The target is a UDP-glucose/GDP-mannose dehydrogenase C-terminal domain-containing protein from Pseudomonadota.

Target sequence: MGQYVADRVARAMMKRGFPVVGSRILVLGLTFKENCPDIRNSKVVDVINALRDYNAIVDVHDPLADPDETKSEYGFSPAQSLPDTSNYEAIVVAVAHREYLDLGAQRLRALGKDGAVLFDVKAVFPKSDSDGRL

Starting nanobody, numbered sequentially along the chain: QVQLQESGGGLVQAGGSLRLSCAASGNIDSIAYMGWYRQAPGKEREFVAGISDDRTGYADSVKGRFTISRDNAKNTVYLQMNSLKPEDTAVYYCAAVSEETLRYYWGQGTQVTVSS

Structure prediction before any mutation:
């Protein structure tokens, strides 16, 4: 599943003329399920690793995932705040936390470059609002 | 297998122009994306420009100065580099991506040197 998501994201990026190698990708959500701080057995790590195998630069945001616990478990720390910049080629909504639903697809797209891919793993936004979903 | 052959590199004065070419051969029917990267001494390889059927993309540092184009009949992409600066000095690599495998193929690189 993780590789399948990464492949779908990469294809969407290339269709827009974006690089995959050396690209910046923002993954939103790391916890096992939405609105829960539990990071154990997260499948999102598989998505992150598959994207990194493409030699993309992957940043992870999840305000419910404890940074120290995540570093101990997976070797990296998720950001607690959404980035101020809009330099991502793709935004991947991996866990449907309430914060992301409240922001909405348009605001999430604004975290990326003009024309950036928005990939809705959990299919929680209207189909027309994203560039791919499961 | 896909082979990529770059040409057109060289020495040029600041403010000058060069045109790079990259010819693709082999199993090219599956190529979805072609582009250019560059690597200056002591730095990481960085994206310069890319082209797909639908769109082109450029690094911010080259927008307005470089233009990528493609001749599908010759399976060749071009990089027109205008208003060259010493900072553009690098080895320029052609890249292609197979739709089937999503694997990057790389050329051997061509040196571009911009003197002040």
């Amino acid at each position: 599943m993780g590789q399948y998501v990464a492949d779908r994201v990469a294809r969407a990026m290339m269709k827009r003329g974006f690089p995959v190698v050396g690209s910046r990708i923002l993954v939103l959500g790391l916890t096992f399920k939405e609105n829960c701080p539990d990071i154990r057995n997260s499948k999102v790590v598989d998505v992150i690793n598959a994207l990194r195998d493409y030699n993309a630069i992957v940043d992870v945001h999840d305000p419910l995932a404890d940074p120290d616990e995540t570093k101990s478990e997976y070797g990296f720390s998720p950001a607690q705040s959404l980035p101020d910049t809009s330099n991502y080629e793709a935004i991947v909504v991996a866990v449907a936390h309430r914060e992301y639903l409240d922001l909405g697809a348009q605001r999430l797209r604004a975290l990326g470059k003009d024309g950036a891919v928005l990939f809705d793993v959990k299919a929680v936004f209207p189909k027309s609002d994203s560039d791919g979903r499961l | 297998q896909v082979q990529l052959q770059e040409s057109g590199g060289g020495l040029v004065q600041a403010g000058g122009s060069l045109r790079l070419s990259c010819a693709a051969s082999g199993n090219i029917d599956s190529i979805a994306y072609m582009g250019w990267y560059r690597q200056a001494p002591g730095k990481e390889r960085e994206f310069v420009a890319g082209i797909s059927d639908d769109r082109t993309g450029y690094a911010d540092s080259v927008k307005g100065r470089f233009t990528i184009s493609r001749d599908n009949a010759k399976n060749t992409v071009y990089l027109q580099m205008n208003s060259l600066k010493p900072e553009d000095t690098a080895v320029y690599y052609c890249a292609a991506v197979s739709e089937e495998t999503l694997r990057y193929y790389w050329g051997q690189g061509t040196q571009v040197t911009v003197s002040s």

Every structure and outcome here is a computed view of the interface, not a laboratory measurement.

With G50H, the binder is predicted to hold the target far less firmly. G50, in CDR2, only grazes target G17, and the histidine variant has no reliable modelled pose. A ring probably cannot fit where glycine lets the chains approach so closely. The starting design remains the parent sequence, on which the next mutation is made.

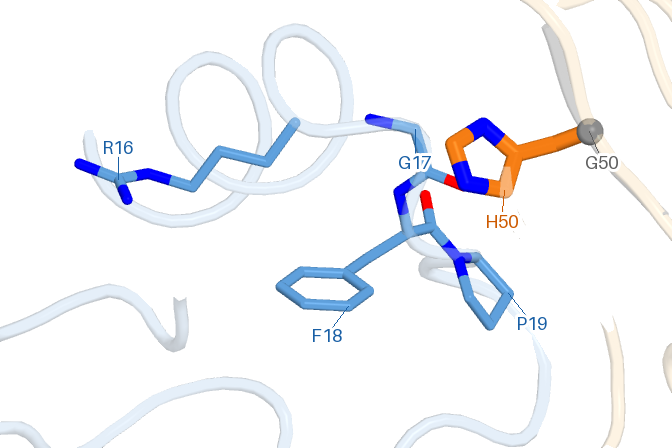
G50H laid onto the earlier pose near target R16, G17, F18 and P19, with the old side chain gray, the new one orange and target residues blue. Here and below, any dashes link polar atoms that lie close in one sampled model; the discussion ignores those that don't recur across predictions.

The thing to know about L102P is that it greatly weakens the predicted interaction. In CDR3, L102 rests against target D7, R11 and Y54, all in helices. Proline yields no dependable pose, perhaps because it shortens the side chain's reach and constrains the loop's backbone. Leucine stays.

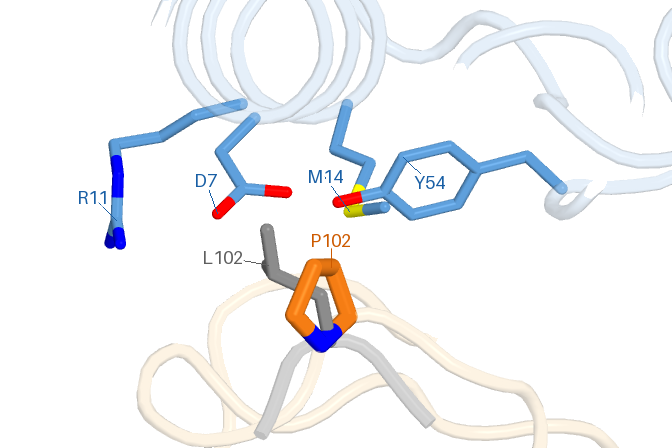
L102P beside target D7, R11, M14 and Y54.

Relative to the parent sequence, G57R seems to favor complex formation in the model. This CDR2 glycine hardly reaches target G17, whereas arginine lies against G17 and F18 and hydrogen bonds to the target backbone at R16 and D114. Elsewhere, binder S52 loses its hydrogen bond to the backbone of target K15, and binder R55 no longer holds its charge close to target R16. Both the added contacts and the eased repulsion may help. G57R is carried forward.

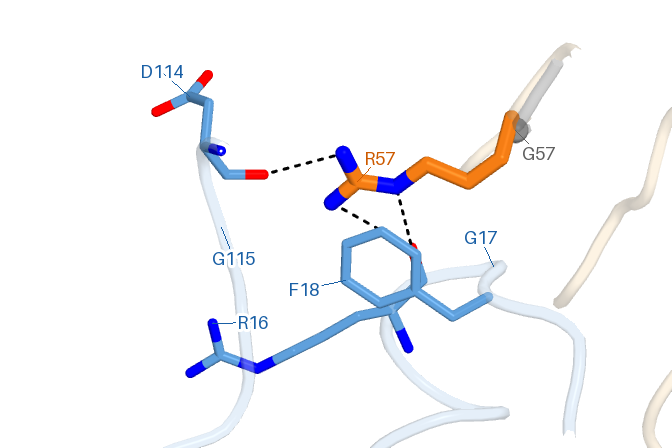
G57R with target R16, G17, F18, D114 and G115.

Following R55N, the target is expected to be bound better than by the parent sequence. Both residues lean on target R16 from CDR2, but asparagine adds a hydrogen bond to the backbone of target K15. A neutral amide plausibly suits this positively charged stretch better than another arginine does. R55N joins the parent sequence.

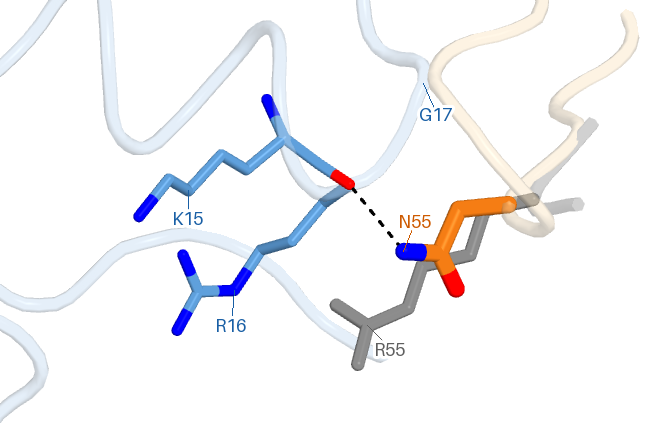
R55N next to target K15, R16 and G17.

E99S gives a binder predicted to be on par with the parent sequence. This CDR3 position hydrogen bonds to target R11 through its own backbone, which serine can do as well as glutamate. Binder S52 loses a hydrogen bond to the backbone of target M14, at no evident cost. The mutation is not kept.

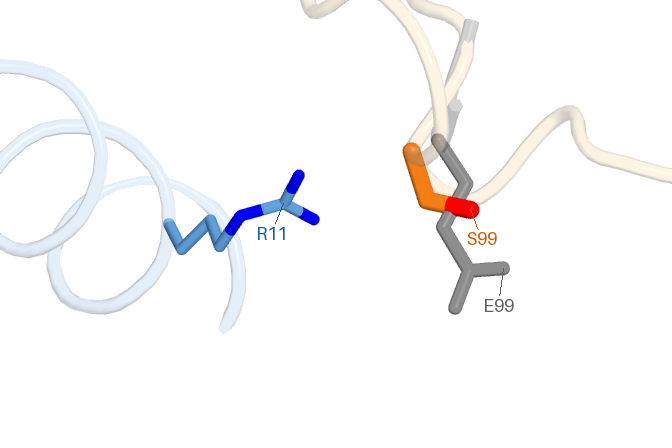
E99S and target R11.

With S52D, the modelled hold on the target is much weaker. S52, in CDR2, hydrogen bonds to the backbone of target M14 and sits against K15, while the aspartate variant cannot be placed with confidence. An acid might look attractive beside a lysine, but aspartate cannot donate a hydrogen bond as serine does, and nearby backbone oxygens may repel it. Serine remains.

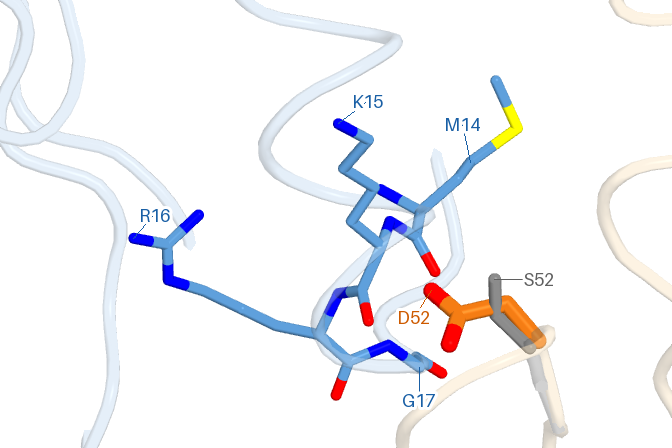
S52D overlaid on the earlier pose, with target M14, K15, R16 and G17.

S52W sharply weakens the computed interaction. Again no trustworthy pose emerges to replace serine's contacts with target M14 and K15. Since both a charged residue and a bulky one fare badly, this position appears to need something small and neutral. The parent sequence is unchanged.

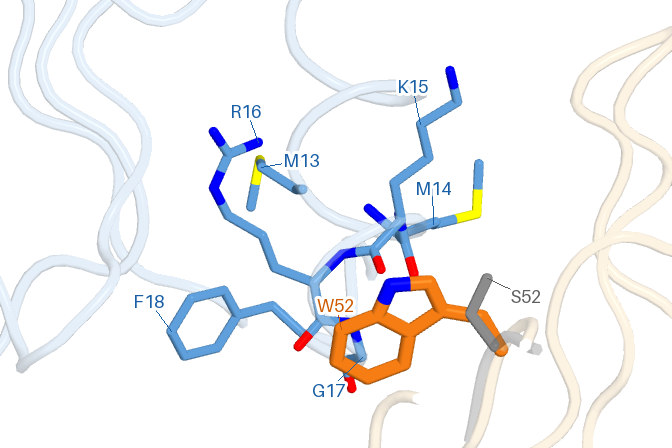
S52W overlaid on the earlier pose, with target M13 through F18.

Compared with the parent sequence, A32L is predicted to favor the complex. Alanine at this CDR1 position makes no consistent contact, but leucine reaches target R11, M14 and K15. Methionine and the long carbon stems of arginine and lysine offer a nonpolar surface, which likely explains the gain. Binder E99 also acquires a salt bridge with target R11, while binder Y33 and S52 lose hydrogen bonds to the target backbone at G17 and M14, respectively. A32L is carried forward.

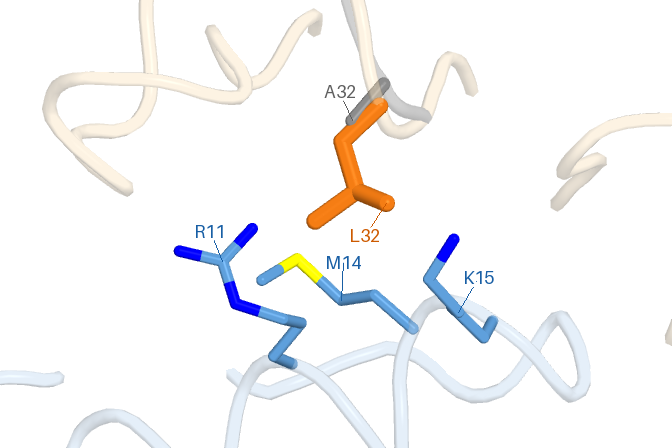
A32L beside target R11, M14 and K15.

After L102Y, the target is expected to be bound worse. Tyrosine touches the same target residues as leucine: D7, R11 and Y54. Binder E99 trades its backbone hydrogen bond to target R11 for packing, binder D53 gains a salt bridge with target K15, and binder Y104 gains packing against target V20. These contacts do not clearly explain the decline. Leucine is retained.

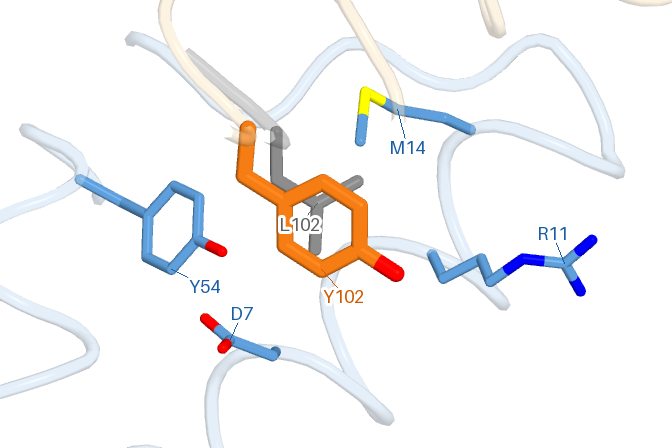
L102Y with target D7, R11, M14 and Y54.

Y104D makes what is likely a poorer binder, according to the prediction. Y104, in CDR3, hydrogen bonds to the backbone of target V20 and covers V21, whereas aspartate merely brushes V21. A short, charged side chain seems ill suited to these nonpolar loop residues, and the mutation is dropped.

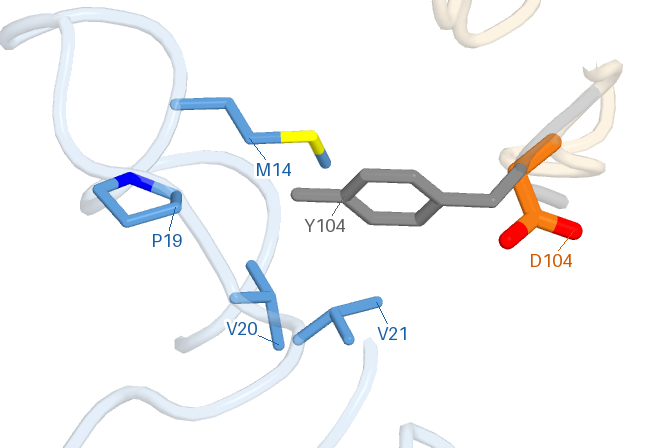
Y104D near target M14, P19, V20 and V21.

With R57T, the binder is predicted to hold the target about as firmly. Threonine gives up arginine's hydrogen bonds to the target backbone at R16 and D114, bonds to the backbone of G17 instead, and still lies against G17 and F18. This step suggests that the earlier gain over glycine did not depend on positive charge. Arginine stays in the parent sequence.

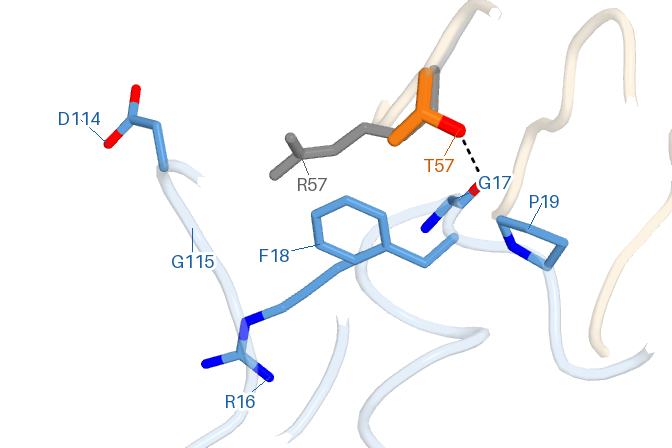
R57T with target R16 through P19, D114 and G115.

The thing to know about E99D is that it leaves the computed interaction essentially alone. Aspartate keeps both the backbone hydrogen bond and the salt bridge to target R11, so the shorter acid apparently reaches far enough. Glutamate is retained.

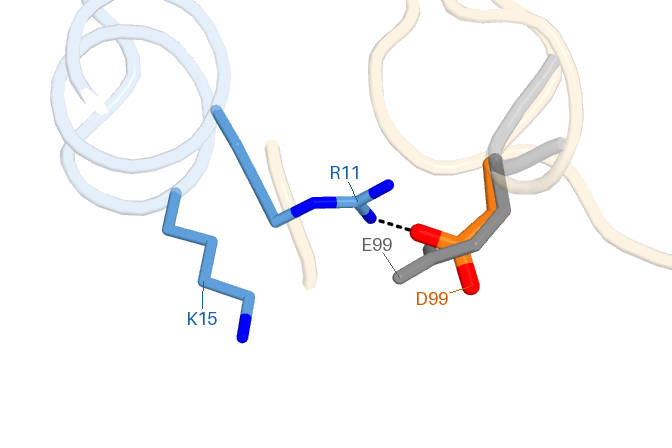
E99D beside target R11 and K15.

Relative to the parent sequence, N55F seems to leave predicted complex formation unaffected. Phenylalanine still rests on target R16 but loses the hydrogen bond to the backbone of K15. Binder S52 now bonds to that backbone, and binder Y33 gains contact with target P19, which may compensate. Asparagine stays.

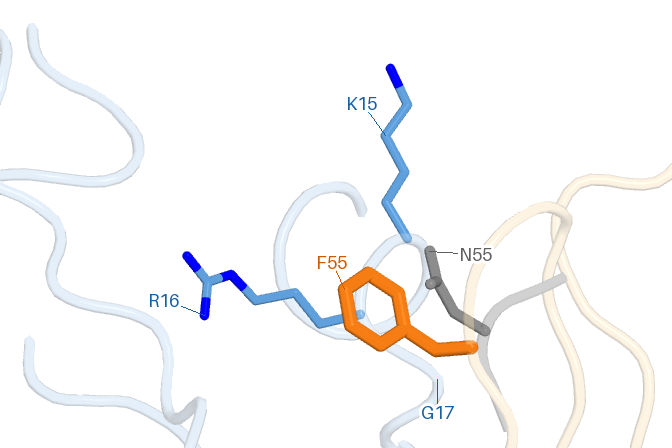
N55F next to target K15, R16 and G17.

Following Y33M, the target is expected to be bound far worse. Y33, in CDR1, lies across target M14, G17 and F18, and methionine keeps M14 and F18 but misses G17. Binder S52 and Y104 gain hydrogen bonds to the target backbone at M14 and V21, respectively, without rescuing the design. A flexible chain probably cannot replace a broad, rigid ring here. The mutation is discarded.

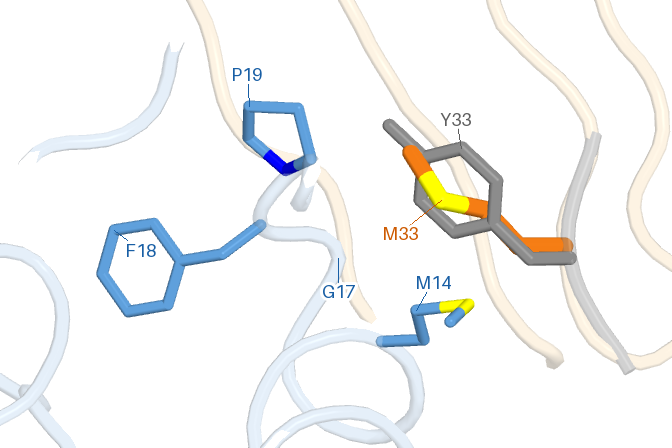
Y33M with target M14, G17, F18 and P19.

G50R gives a much poorer binder in the prediction. Glycine's light touch on target G17 gives way to a complex with no reliable pose. As with histidine, lack of room is the likely cause, although smaller replacements are untested. Glycine remains.

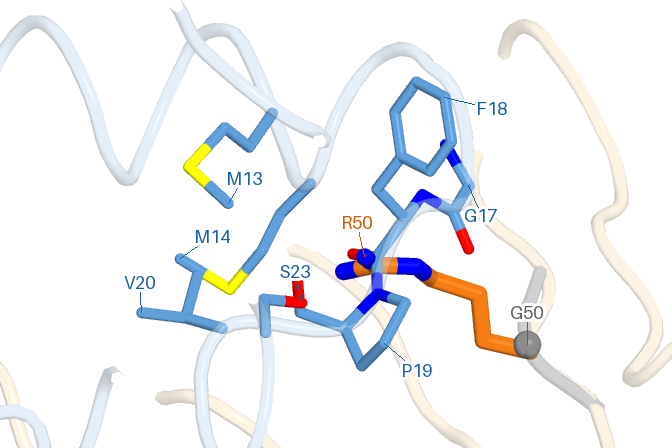
G50R laid onto the earlier pose, among target M13, M14, G17 through V20, and S23.

With Y104S, the modelled binder holds the target less firmly. Serine makes no lasting contact, giving up tyrosine's hydrogen bond to the backbone of target V20 and its packing against V21. Binder W106, in the framework, also loses touch with target V21. Together with Y104D, this step suggests that short polar residues lack the reach and surface needed here. Tyrosine is kept.

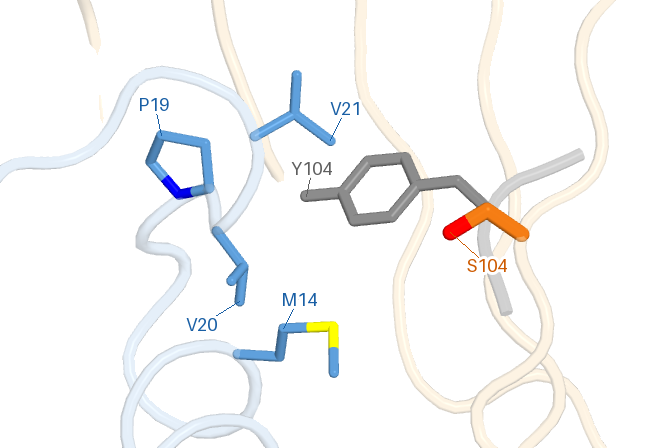
Y104S near target M14, P19, V20 and V21.

Y33W strengthens the predicted interaction with the target. Tryptophan preserves tyrosine's contacts with target M14, G17 and F18, extends to P19, and hydrogen bonds to the backbone at G17 and F18. Binder Y104 also gains a hydrogen bond to the backbone of target V21. Read alongside Y33M, this points to a preference for a broad aromatic face with a hydrogen bond donor. Y33W is carried forward.

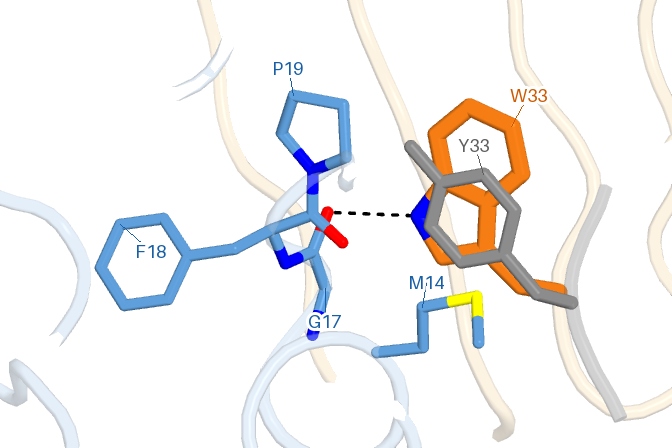
Y33W with target M14, G17, F18 and P19.

The best design overall is A32L+Y33W+R55N+G57R. It is predicted to bind far better than the starting nanobody, and its interface is modelled with confidence.

Final sequence: QVQLQESGGGLVQAGGSLRLSCAASGNIDSILWMGWYRQAPGKEREFVAGISDDNTRYADSVKGRFTISRDNAKNTVYLQMNSLKPEDTAVYYCAAVSEETLRYYWGQGTQVTVSS

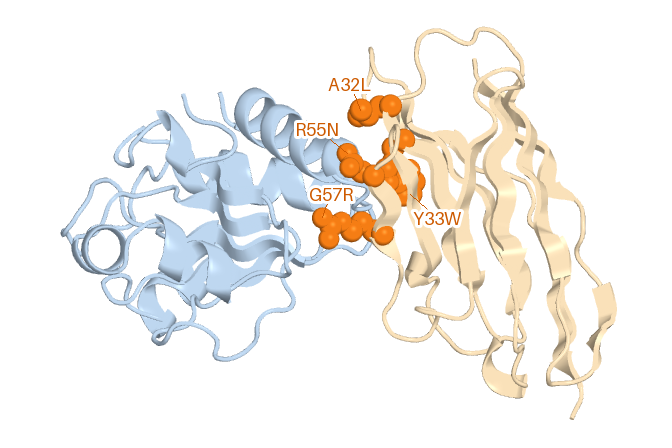
The whole final complex, with the target pale blue, the binder pale orange and the side chains that differ from the start as orange spheres.

The predictions favor a binder that covers the target's helical residues R11, M14, K15 and R16 and the following loop from G17 to V21, pairing nonpolar packing with hydrogen bonds to the target's backbone. On the binder, that means leucine at 32 and 102 against the helical surface, tryptophan at 33 where helix meets loop, and tyrosine at 104 beside the target's valines. Binder V97 contacts target M14, framework F47 meets target P19, and framework Y37 and W106 meet target V21, though no step tests these positions.

Other binder positions allow more choice. Position 57 does well with arginine or threonine, each able to pack and hydrogen bond, and 55 with uncharged asparagine or phenylalanine. Position 99 accepts glutamate or aspartate, and serine as well when tried before A32L. The predictions argue against large residues at 50, acid or bulk at 52, arginine at 55, methionine at 33, proline or tyrosine at 102, and short polar residues at 104.